The surface this minibinder covers belongs to a copper-binding protein from Balneolales. It spans two strands, their neighbouring loops and a short helix, and it mixes charged and nonpolar side chains.

The target's sequence is MTHNRLLPLLLFAFLPFSFASCGEKEPAAADEVYEVRGRYLSTDMRGESISVVHETIPDVMNAMRMSLRIDDPTVSDGLQTGDVIRFDMVRTEAGWYARNIEVLPPETELDLPENLQDVGLPQ

The binder starts as MDDEEQDFEFYFDEEEAIKLLRFAKRFAKKYDVKYYFYVEDGGVVVTFYFPDKKPDEASDIFFEFLKEFNKYLKEEEE

All structures and effects here come from computer prediction, and none has been checked by experiment. Each mutant is made from the baseline, the best design so far, and compared with it.

What does F63I, in the binder's second helix, do? Predicted affinity is higher, and this mutant becomes the baseline. The starting design has no reliable placement on the target, whereas I63 sits lightly against the target's V60, R91 and W96. The smaller, still nonpolar side chain may let the helix settle, though such faint contacts explain little.

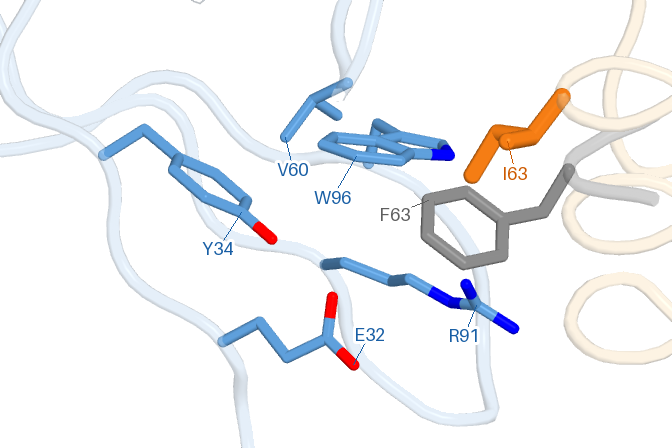
F63I near the target's V60, R91 and W96, with the old side chain gray, the new one orange and target residues blue. Only one of the repeated predictions is pictured each time, with dashes for its possible hydrogen bonds; some don't hold up in repeat predictions, and the text doesn't count them.

How does the binder's first strand take E9P with F10R? The mutant is a far poorer predicted binder, with no dependable pose. In the baseline, E9 forms a salt bridge with the target's R65, and F10 rests on the target's M64. Proline removes a charge and a backbone NH, while arginine brings charge to a nonpolar contact. Either could be responsible.

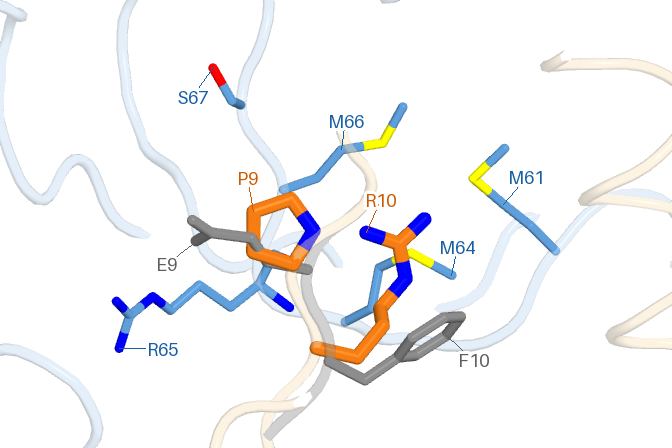
E9P and F10R laid onto the baseline's pose, near the target's M64 and R65.

What follows from D56E and S59D in the second helix? Predicted affinity is far lower, and the placement becomes uncertain. The binder's D56 holds the target's R91 by a salt bridge and a backbone hydrogen bond, while its S59 lies against R91 and hydrogen-bonds to the target's W96. Adding acid near an arginine sounds attractive, but this cluster probably depends on exact size and reach.

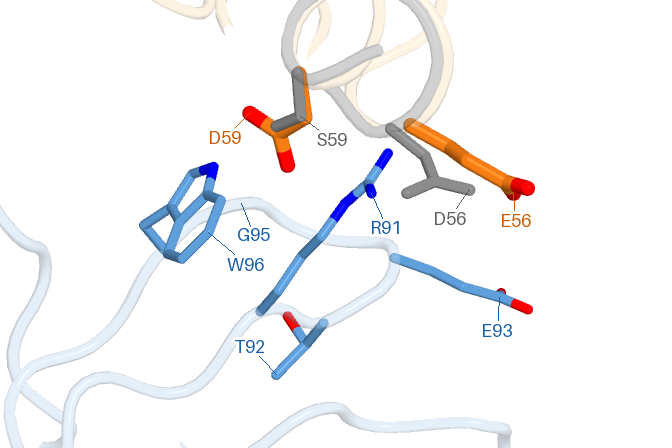
D56E and S59D beside the target's R91, E93 and W96.

What about N70Y, farther along that helix? It is predicted to be tolerated without a gain, so the baseline stays. A hydrogen bond to the target's N62 gives way to ring packing against the same residue, apparently an even trade.

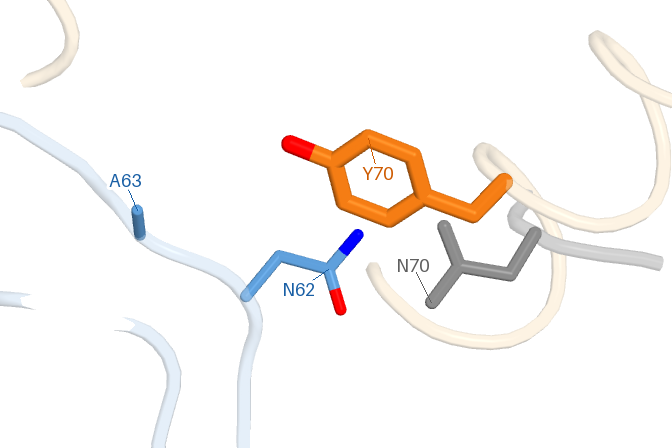
N70Y beside the target's N62 and A63.

How does E5P, in the binder's opening loop, fare? Predicted affinity is about the same. A backbone hydrogen bond to the target's R69 fades to a glancing contact, while the binder's Y38 and V45 gain contacts with the target's R65. These changes may offset each other.

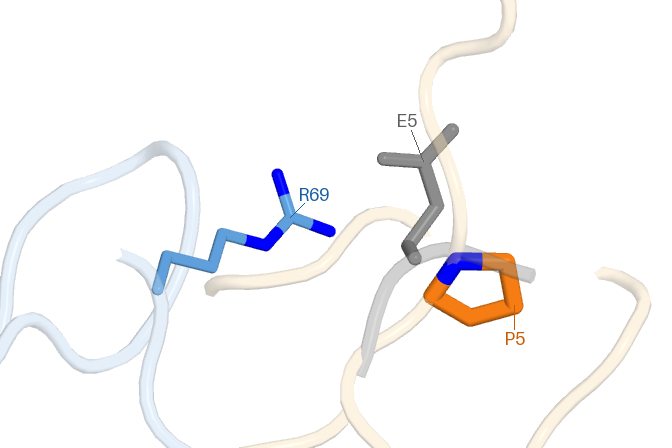
E5P beside the target's R69.

What happens with F12S in the first strand? The mutant is a comparable predicted binder. Both side chains only graze the target's N115, so the ring seems to contribute little.

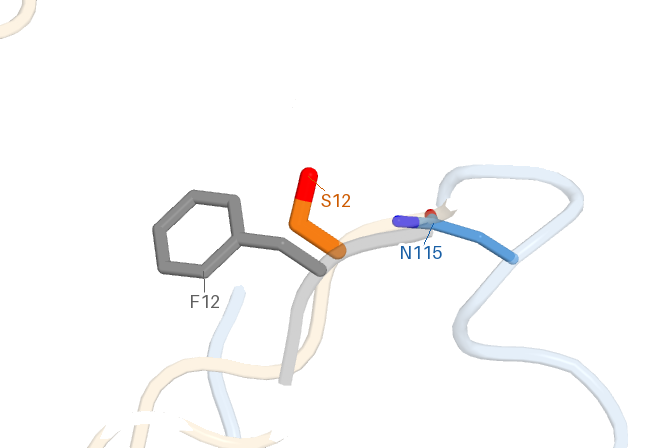
F12S near the target's N115.

What does E9R do in the same strand? It is predicted to be damaging, and no convincing pose remains. The acid that pairs with the target's R65 becomes a positive charge that would be expected to repel it. Both replacements tried at position 9 remove that salt bridge, which suggests it matters.

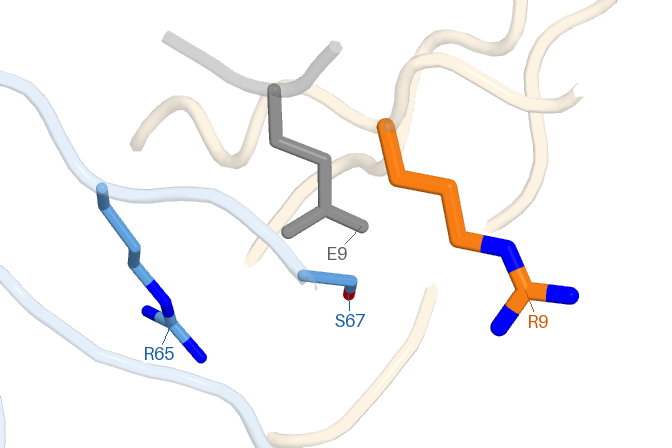
E9R near the target's R65 and S67.

How does Y38E, in the binder's second strand, compare? Predicted affinity hardly moves. Tyrosine just brushes the target's R65, and glutamate makes no lasting target contact. Being near an arginine does not guarantee that an acid will pair with it.

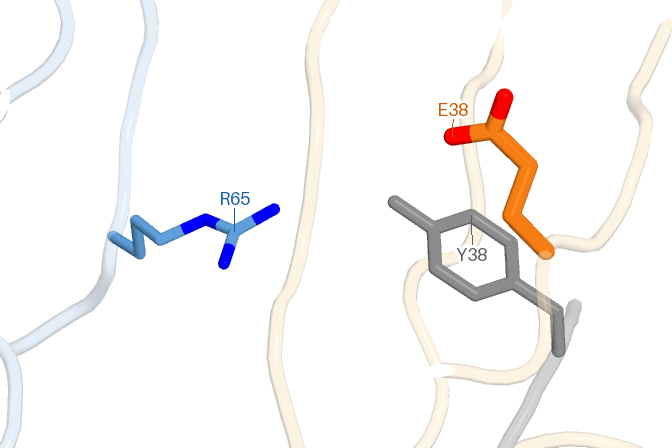
Y38E near the target's R65.

What comes of P55R, early in the second helix? The mutant is a much poorer predicted binder and cannot be placed with confidence. The binder's P55 fits against the target's A94. Proline is compact and suits the start of a helix, whereas a long, charged arginine may crowd this target loop.

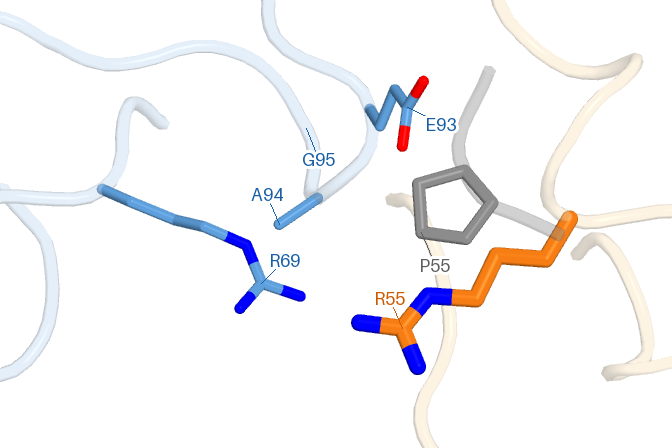
P55R laid onto the baseline's pose, near the target's R69, E93 and A94.

What do Y11S and F12L do together in the first strand? They are predicted to be tolerated, with no real improvement. The binder's Y11 lies against the target's N115, L116 and V119. Serine keeps the L116 contact and gains a backbone hydrogen bond to N115, while the binder's L12 still only skims N115. The binder's E9 also gains a backbone-to-backbone hydrogen bond with the target's R65, so new bonds may compensate for lost packing.

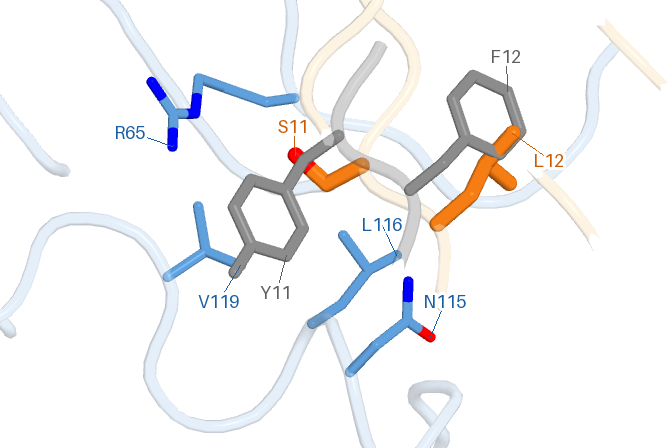
Y11S and F12L near the target's R65, N115, L116 and V119.

How does Y11I fare alongside L66N in the second helix? Predicted affinity is higher, and both mutations enter the baseline. Isoleucine, well suited to strands, packs against the target's R65, L116 and V119, with a backbone hydrogen bond to N115. The binder's L66 touches the target's M61 and M64; asparagine keeps M61 and hydrogen-bonds to the target's N62, including its backbone.

The pose also shifts. The binder's E9 pairs backbones with the target's R65, its Y38 hydrogen-bonds to R65, and its I63 settles against the target's V60. Neither mutation can be credited alone.

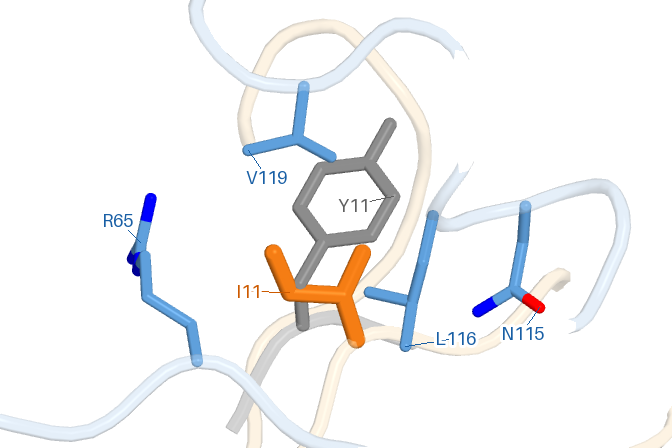
Y11I among the target's R65, N115, L116 and V119.

What is the effect of E40T, in the second strand, with F62Q, in the second helix? The pair is predicted to be severely damaging, leaving no trustworthy pose. The binder's E40 supplies another salt bridge to the target's R65, and its F62 lies on the target's M61 and M64. Threonine lacks the charge and glutamine the nonpolar ring, so either loss could matter.

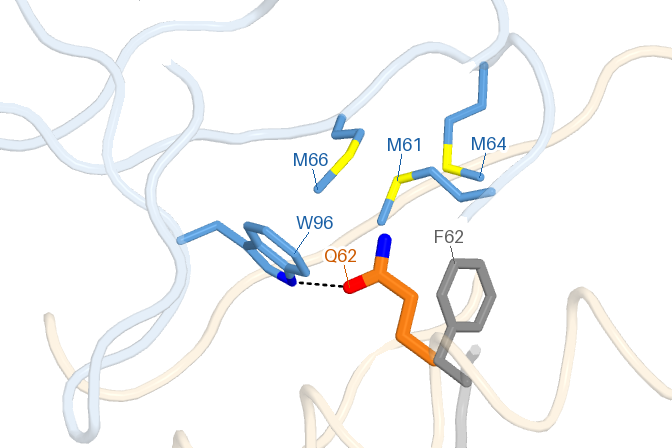
F62Q near the target's M61, M64, M66 and W96.

Where do F12Y, in the first strand, and G43L, in the third, lead? This is a far better predicted binder and becomes the baseline. The binder's Y12 still grazes the target's N115 and now also its N62. Glycine at 43 makes no steady contact, but leucine packs against N115. Elsewhere, the binder's Q6 gains packing with the target's R69 and G95. The added surface at 43 plausibly helps, although neither mutation is tested separately.

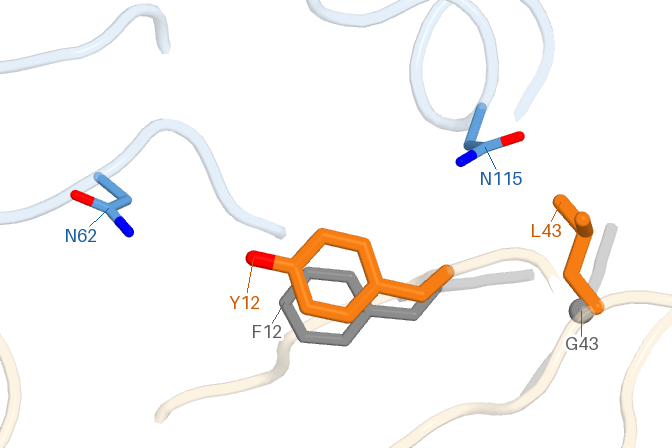
F12Y and G43L near the target's N62 and N115.

What does P55R do on this baseline? Predicted affinity is again far lower. The binder's proline still rests on the target's A94, and with arginine the pose becomes unreliable, consistent with a need for a compact residue.

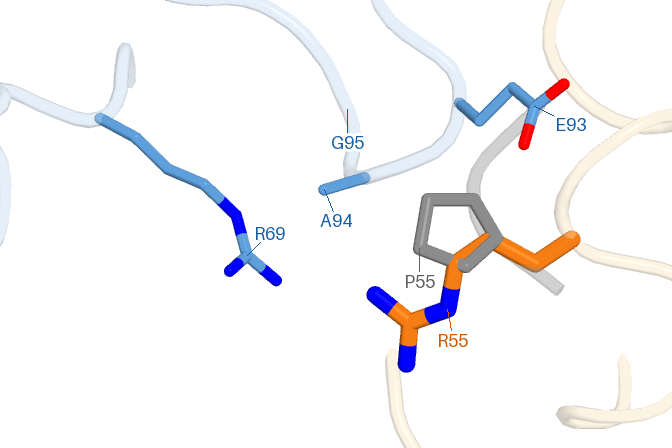
P55R near the target's R69, E93 and A94.

How do F10H, in the first strand, and F23Q, in the first helix, compare? They make a much poorer predicted binder. The binder's F10 packs against the target's N62 and M64, whereas the more polar histidine scarcely reaches M64. A regained backbone hydrogen bond from the binder's I11 to the target's N115 does not rescue it. Position 23 has no steady target contact before or after, but losing its ring could disturb the binder's fold.

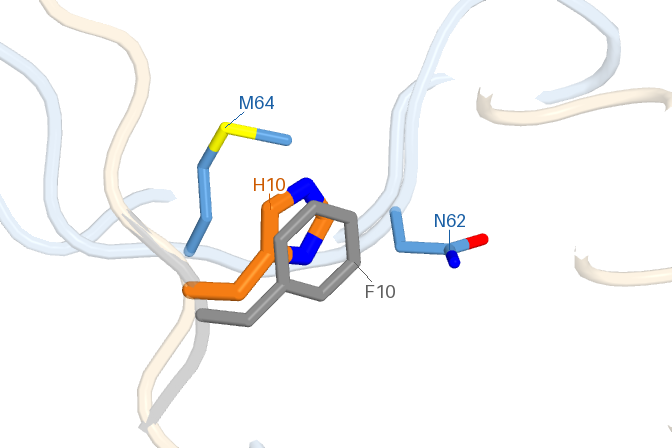
F10H near the target's N62 and M64.

What happens when E16L, in the first helix, accompanies P55R? The combination is predicted to be strongly damaging, with no well-defined placement. The binder's E16 has no steady target contact to lose, while its P55 meets the target's A94. P55R alone is enough for such a drop, so little can be concluded about E16L.

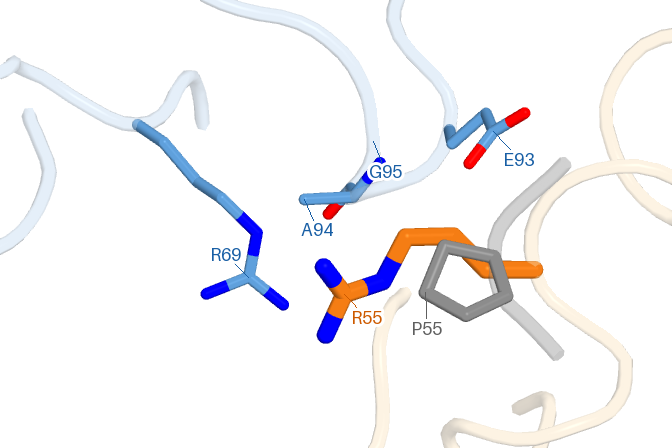
P55R laid onto the baseline's pose, near the target's R69, E93 and A94.

The best design overall carries Y11I, F12Y, G43L, F63I and L66N. Its predicted affinity is far higher than the start's, and its interface is confidently modelled.

Its sequence is MDDEEQDFEFIYDEEEAIKLLRFAKRFAKKYDVKYYFYVEDGLVVVTFYFPDKKPDEASDIFIEFNKEFNKYLKEEEE

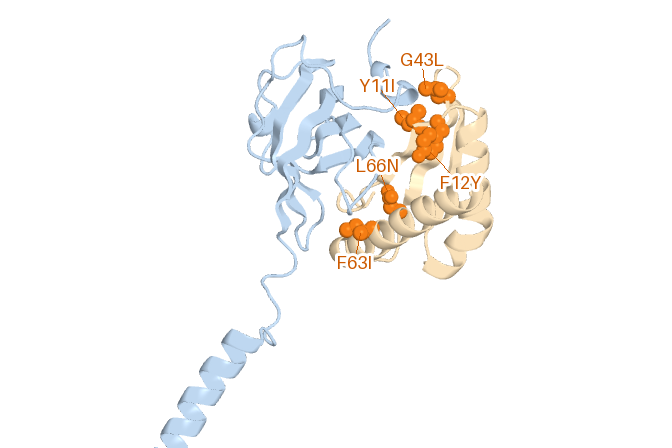
The whole final complex, with the target pale blue, the binder pale orange and side chains that differ from the start as orange spheres.

For this target, the predictions favor acids at binder positions 9 and 40 to meet the target's R65, with position 9 also pairing backbones. They favor nonpolar rings at binder positions 8, 10 and 62 over the target's methionines, though position 8 is never varied and the others only in paired mutations. At the start of the second helix, they favor the binder's compact P55 against the target's A94, its D56 and D60 paired with the target's R91, and its small S59 bonded to the target's W96.

Around this core, the favored binder has I11 against the target's L116 and V119, L43 against N115, I63 against V60, and an asparagine at 66 bonded to the target's N62. Binder positions 5, 12, 38 and 70 accept the substitutions tried. The changes to avoid, by these predictions, are arginine at binder positions 9 or 55 and, less certainly because they come in pairs, polar residues at 10 or 62, loss of the acid at 40, and larger side chains at 56 and 59.